# Side-chain swaps in a minibinder against RraB

The target is the ribonuclease E inhibitor RraB from a Chloroflexota bacterium. Its site combines an exposed strand edge, a largely nonpolar helix face, and a sheet surface where aromatic rings lie among charged residues.

Target sequence: MGWLFRKKPAASGTAAMDSMVLGQLHKAGSDLAQPHEVDNFLYFPDETTARLAADRLRTSSNTVDVAPGAKGRDWCLKAVVVVIPTPQNIAEMRARMEAVAHALKGDYDGWGAPIVPKP

Starting binder, 75 residues: MAEEFVPTEDELRAIRRRLRERLPEFRDYRILEVLLLPGEPYIVVVFEELGDDDDADPRIRYVMMNRSRLRDDDQ

All structures and outcomes here come from computational prediction, and none from experiment. Every swap is in the binder, and each mutant is built on and compared with the running best.

## p.Glu40Met

The loop swap p.Glu40Met is predicted to strengthen binding. Methionine gives up glutamate's hydrogen bond to the target's Gly13 backbone but still rests against Gly13 and Met17. An uncharged side chain probably suits this nonpolar patch better. This mutant becomes the running best.

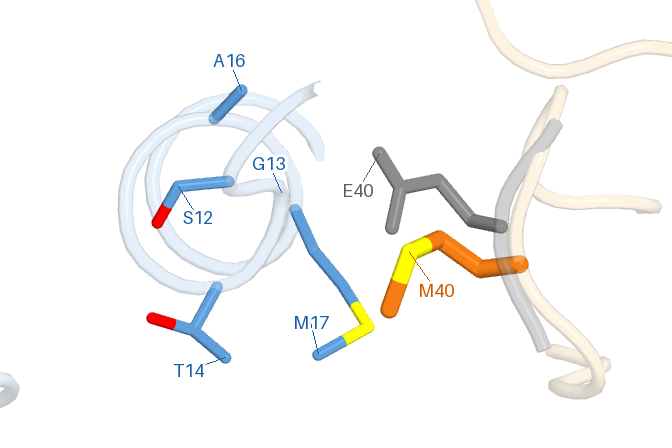
p.Glu40Met, with the old side chain gray, the new one orange, and target residues including Gly13 and Met17 blue. Only one of the repeated predictions is pictured each time, with dashes for its possible hydrogen bonds; only those that persist from model to model count as bonds in the text.

## p.Met64Arg and p.Arg69Leu

Together, p.Met64Arg and p.Arg69Leu are computed to be unfavorable. Position 64, in strand 3, loses its backbone pairing with target Trp111, and loop position 69 loses its salt bridges to target Asp74, Asp107 and Asp109. The binder docks differently, and either swap could be responsible.

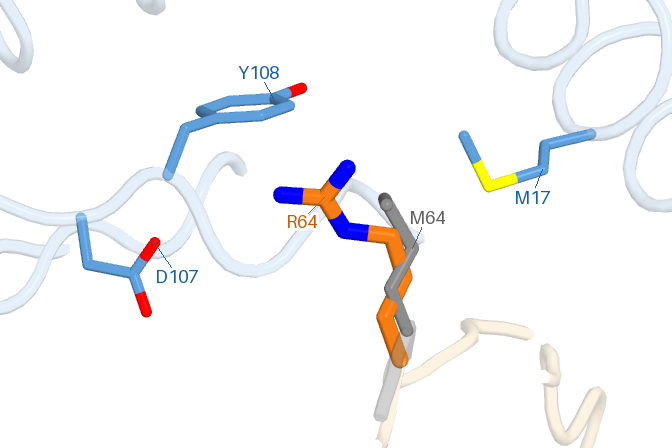
p.Met64Arg near target Met17, Asp107 and Tyr108, with the old binder overlaid on the new pose.

## p.Val44Pro

In strand 2, p.Val44Pro is expected to hurt greatly. Valine only grazes target Val21, whereas proline meets target Met17 as the binder shifts. Proline lacks a backbone NH and may distort the sheet, which could explain why contacts change as far away as the binder's helix.

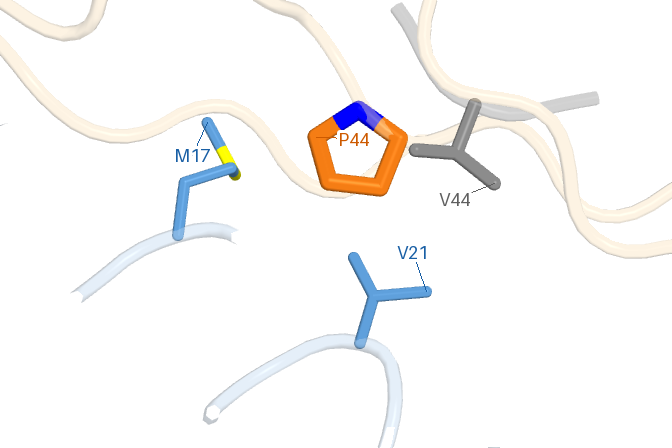
p.Val44Pro beside target Met17 and Val21.

## p.Glu21Asn, p.Met64Val and p.Asp73Trp

The mutant combining p.Glu21Asn, p.Met64Val and p.Asp73Trp is expected to be a much weaker binder. Helix position 21 loses its hydrogen bonds to target Tyr43 and Ala70, position 64 unpairs from target Trp111, and loop position 73 leaves target Lys71. The pose also moves, and the blame cannot be divided.

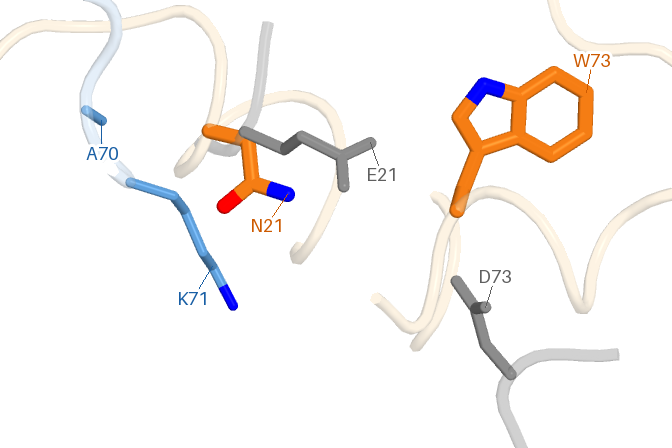
p.Glu21Asn and p.Asp73Trp near target Ala70 and Lys71, with the old binder overlaid on the new pose.

## p.Arg22Leu and p.Glu25Asp

Pairing p.Arg22Leu with p.Glu25Asp is predicted to weaken binding. In the helix, leucine touches target Phe41 and Tyr43 but cannot reproduce arginine's hydrogen bond to that tyrosine or its salt bridge to target Asp109. In the following loop, the shorter aspartate loses the salt bridge to target Lys78.

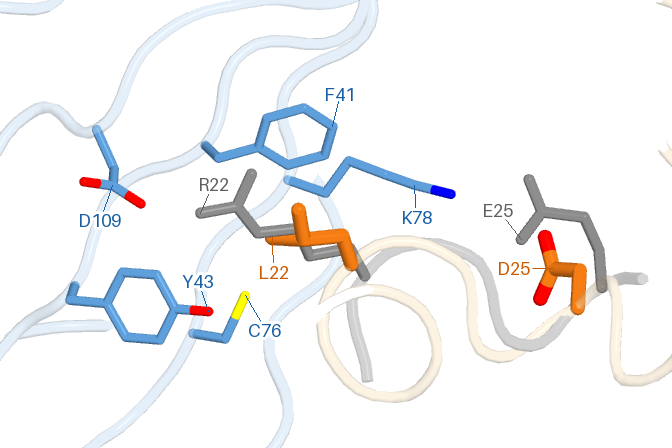
p.Arg22Leu and p.Glu25Asp with target Phe41, Tyr43, Lys78 and Asp109.

## p.Arg22Met

On its own, p.Arg22Met is computed to be unfavorable. Methionine stays against target Phe41 but loses the polar links to the target's Tyr43, Lys78 and Asp109. This suggests that arginine's charged tip matters, beyond its long nonpolar stem.

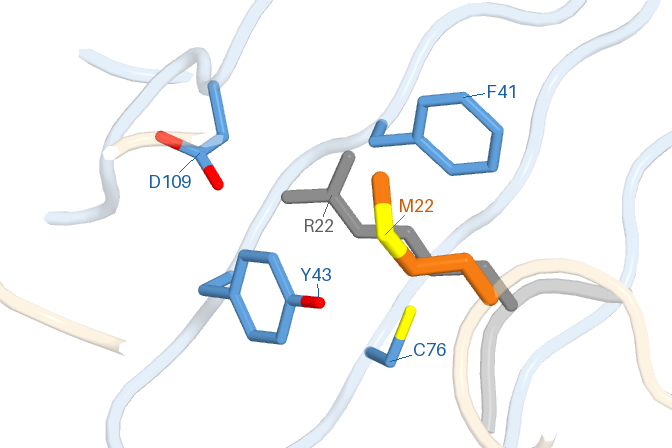
p.Arg22Met among target Phe41, Tyr43 and Asp109.

## p.Arg18Glu, p.Tyr42Lys and p.Met64Gln

The combination of p.Arg18Glu, p.Tyr42Lys and p.Met64Gln is expected to hurt. The binder's strands gain hydrogen bonds, from Lys42 to the target's Asp109 backbone and from Gln64 to target Asp18 and Arg94. However, reversing the charge at helix position 18 removes a salt bridge to target Asp74, and binder Arg69 loses those to target Asp107 and Asp109. These losses may outweigh the gains.

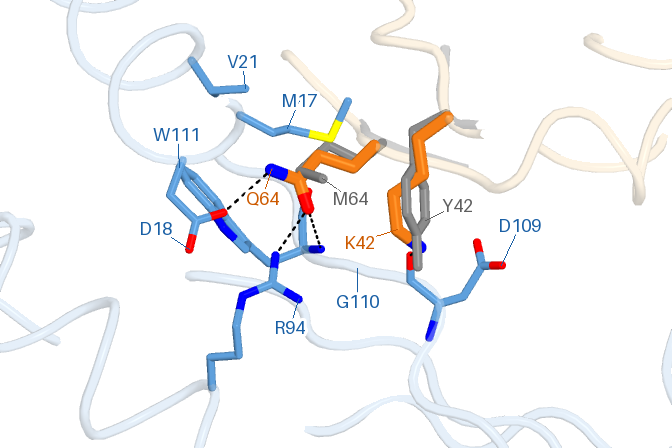
p.Met64Gln and p.Tyr42Lys with target Asp18, Arg94, Asp109 and Trp111.

## p.Glu21Met

The swap p.Glu21Met is predicted to weaken binding sharply. Methionine covers the target's Tyr43, Gly69 and Cys76 as glutamate does, but makes no hydrogen bond to Tyr43 or the Ala70 backbone. Those bonds appear to be worth more than relief from the like charge of nearby target Asp74.

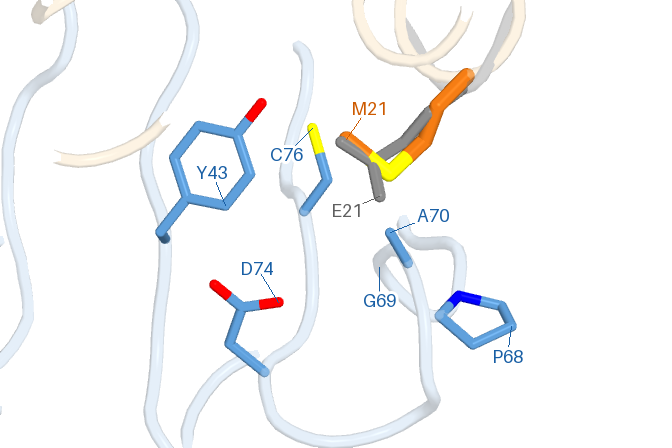
p.Glu21Met with target Tyr43, Gly69, Ala70 and Cys76.

## p.Arg61Gln

In strand 3, p.Arg61Gln is computed to be roughly neutral. Glutamine loses the salt bridge to target Asp39 while still touching target Pro114, so that bridge seems dispensable. The running best keeps arginine.

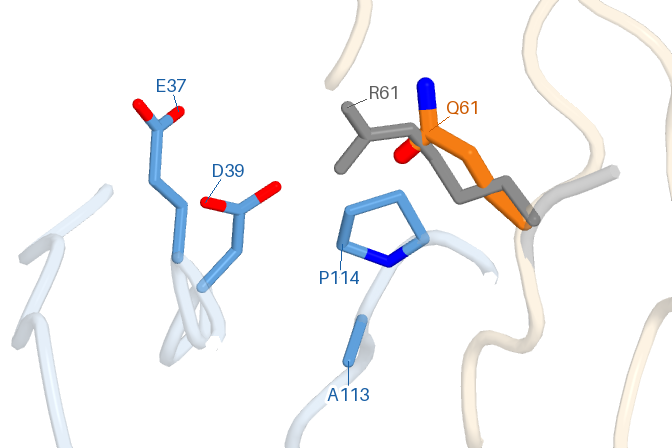
p.Arg61Gln near target Asp39 and Pro114.

## p.Arg22Ala and p.Arg69Tyr

With p.Arg22Ala and p.Arg69Tyr, the mutant is expected to be a far weaker binder. Alanine retains only the contact with target Phe41, and tyrosine finds no stable partner. Removing both positive charges probably leaves the target's acidic patch poorly matched, although binder Arg18 switches from target Asp74 to Asp109.

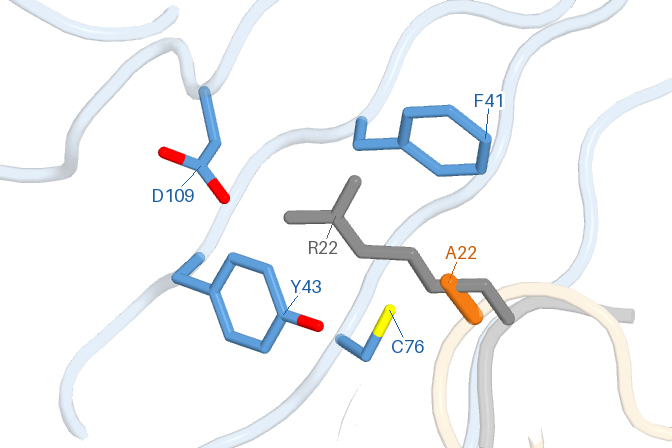
p.Arg22Ala with target Phe41, Tyr43 and Asp109.

## p.Pro38Val

The loop swap p.Pro38Val is predicted to leave binding about the same. Neither residue makes lasting contact with the target, which fits the outcome. The swap is not kept.

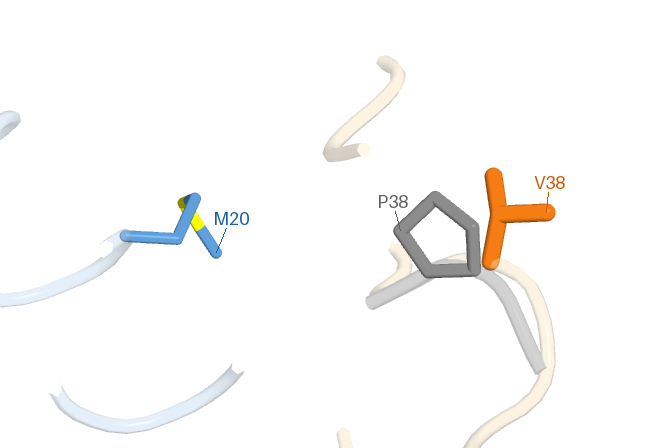
p.Pro38Val shown with target Met20.

## p.Glu21Asp, p.Asp72Val and p.Gln75Asn

Taken together, p.Glu21Asp, p.Asp72Val and p.Gln75Asn are expected to make little difference. Aspartate preserves the hydrogen bonds to target Tyr43 and Ala70, suggesting that either acidic side chain can serve at position 21. The other swaps lie in the binder's tail, which at most brushes the target at these positions. None is carried forward.

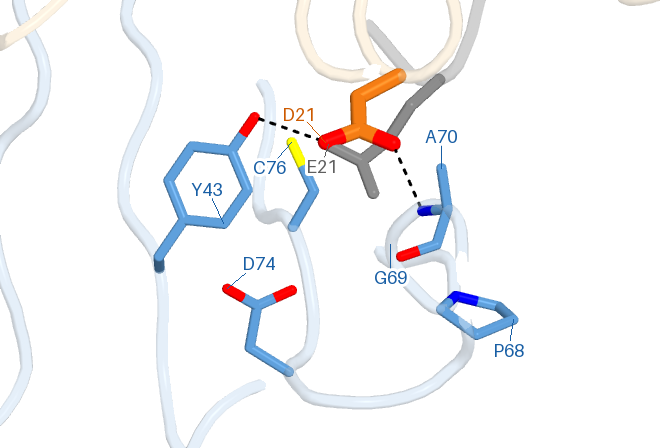
p.Glu21Asp with target Tyr43, Gly69, Ala70 and Cys76.

## p.Tyr62Trp

In strand 3, p.Tyr62Trp is computed to be unfavorable. Tyrosine lies against the target's Gln24, Leu25, Ala28 and Ile115. Of these, tryptophan keeps only Leu25, though backbone pairing with target Ala113 survives. The larger ring probably fits poorly between the target's helix and strand.

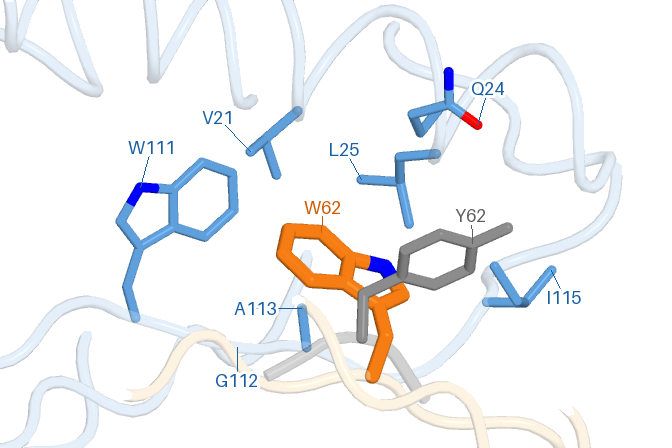
p.Tyr62Trp among target Gln24, Leu25, Ala113 and Ile115.

## p.Met1Gln and p.Tyr62Leu

Combining p.Met1Gln with p.Tyr62Leu is expected to help. Leucine keeps contact with target Gln24 and Leu25 and the backbone bond to target Ala113. Position 1 only skims target Met20 before and after, while binder Ala2 now reaches target Gln24. A compact residue at 62 may fit better, but neither swap is tested alone. Both enter the running best.

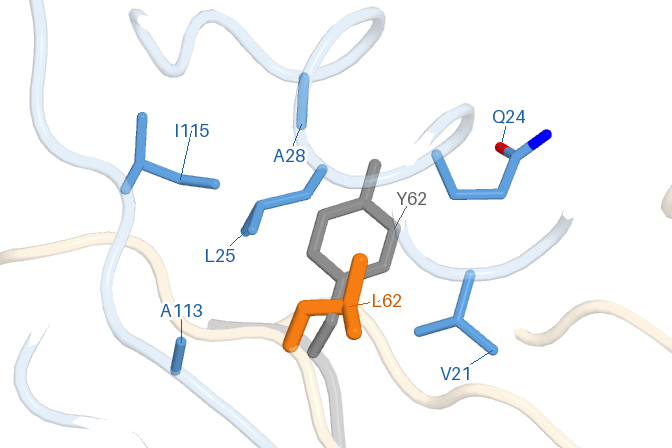
p.Tyr62Leu among target Gln24, Leu25 and Ala113.

## p.Leu23Phe, p.Met40Tyr and p.Met64Gln

The mutant carrying p.Leu23Phe, p.Met40Tyr and p.Met64Gln is expected to be a stronger binder, and becomes the running best. At loop position 23, phenylalanine settles against target Asp39 and Phe41, where leucine made little contact. Binder Tyr40 adds a hydrogen bond to the target's Gly13 backbone and reaches target Met20.

Binder Gln64 trades contact with target Met17 and Val21 for hydrogen bonds to target Arg94 and the Trp111 backbone, keeping the strand pairing. Since p.Met64Gln also appears in an unfavorable combination, it cannot take the credit alone.

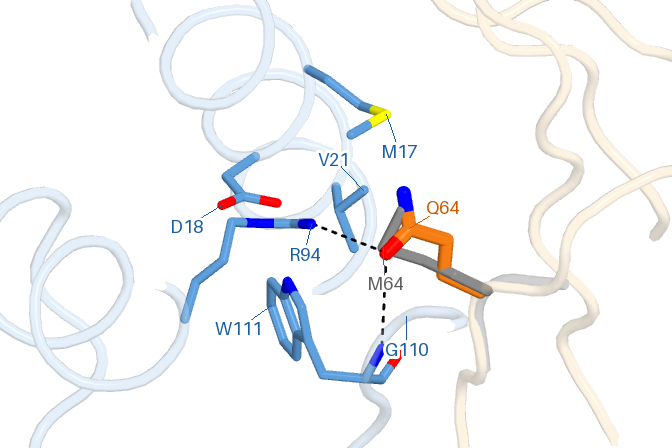
p.Met64Gln with target Arg94, Gly110 and Trp111.

## p.Arg59His, p.Arg61Gly and p.Leu62Val

In and just before strand 3, p.Arg59His, p.Arg61Gly and p.Leu62Val are predicted to weaken binding. Both arginines lean on target Pro114, and their replacements largely let go. The salt bridge to target Asp39 also disappears. Valine keeps leucine's contacts and adds target Val21, so lost cover over the proline, or a strand loosened by glycine, seems the likelier cause.

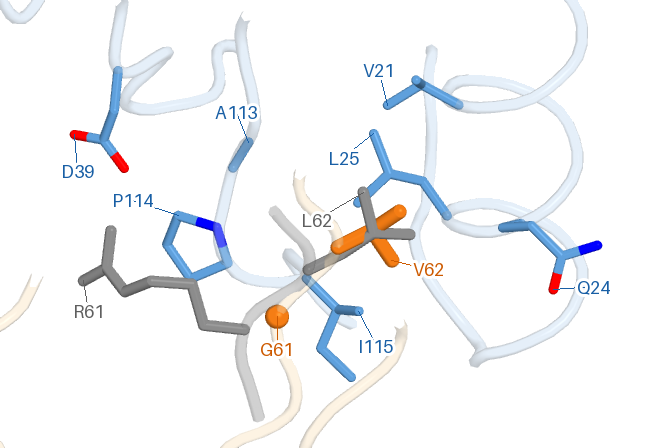
p.Leu62Val and p.Arg61Gly with target Val21, Leu25, Asp39 and Pro114.

## p.Ile60Thr and p.Asn66Ser

At the ends of strand 3, p.Ile60Thr and p.Asn66Ser are computed to have little effect. Their backbone bonds to target Ile115 and Asp109, respectively, persist, and serine adds a side-chain bond to that aspartate. The backbone may do most of the work here. Neither swap is kept.

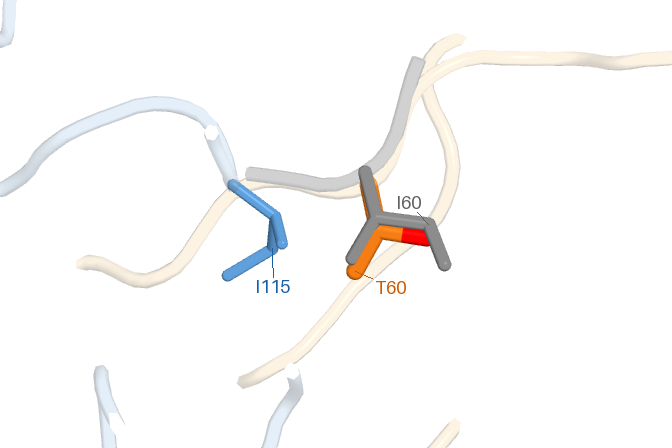
p.Ile60Thr beside target Ile115.

## p.Leu35Phe, p.Ile43Val and p.Met65Ile

Across the binder's sheet, p.Leu35Phe, p.Ile43Val and p.Met65Ile are expected neither to help nor to hurt. Phenylalanine meets target Gln24 as leucine does, while positions 43 and 65 hardly engage the target in either form. The running best stays as it is.

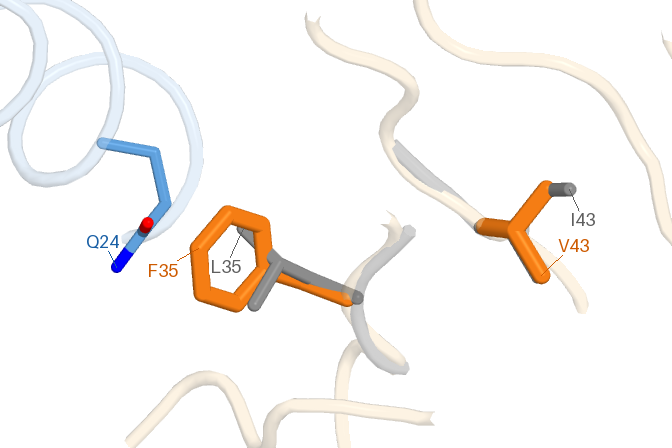
p.Leu35Phe and p.Ile43Val shown with target Gln24.

## The overall best design

Final sequence: QAEEFVPTEDELRAIRRRLRERFPEFRDYRILEVLLLPGYPYIVVVFEELGDDDDADPRIRLVQMNRSRLRDDDQ

Relative to the start, this design carries p.Met1Gln, p.Leu23Phe, p.Glu40Tyr, p.Tyr62Leu and p.Met64Gln. It is expected to be a much stronger binder, and its interface is modelled with confidence.

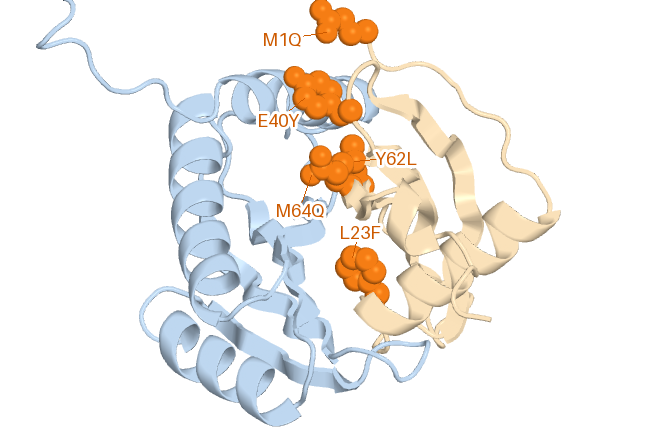
The final complex, with the target pale blue, the binder pale orange, and side chains that differ from the start as orange spheres.

## What RraB wants from a binder

The predictions favor a binder strand whose backbone pairs with target Ile115, Ala113, Trp111 and Asp109 through positions 60, 62, 64 and 66. Leucine at 62 and glutamine at 64 preserve that pairing and belong to favorable combinations.

On the target's sheet, they favor an acidic hydrogen-bond acceptor at binder position 21, facing target Tyr43 and Ala70, and arginine at 22, reaching target Asp109. Binder Arg69 also appears to suit the acidic patch, and binder Phe23 the surface at target Phe41, though both are tested only in combinations. Against the target's helix, position 40 does well with a large uncharged side chain.

The predictions argue against nonpolar replacements at binder positions 21 and 22, proline at 44, tryptophan at 62, and combinations that unpair position 64 or uncover target Pro114.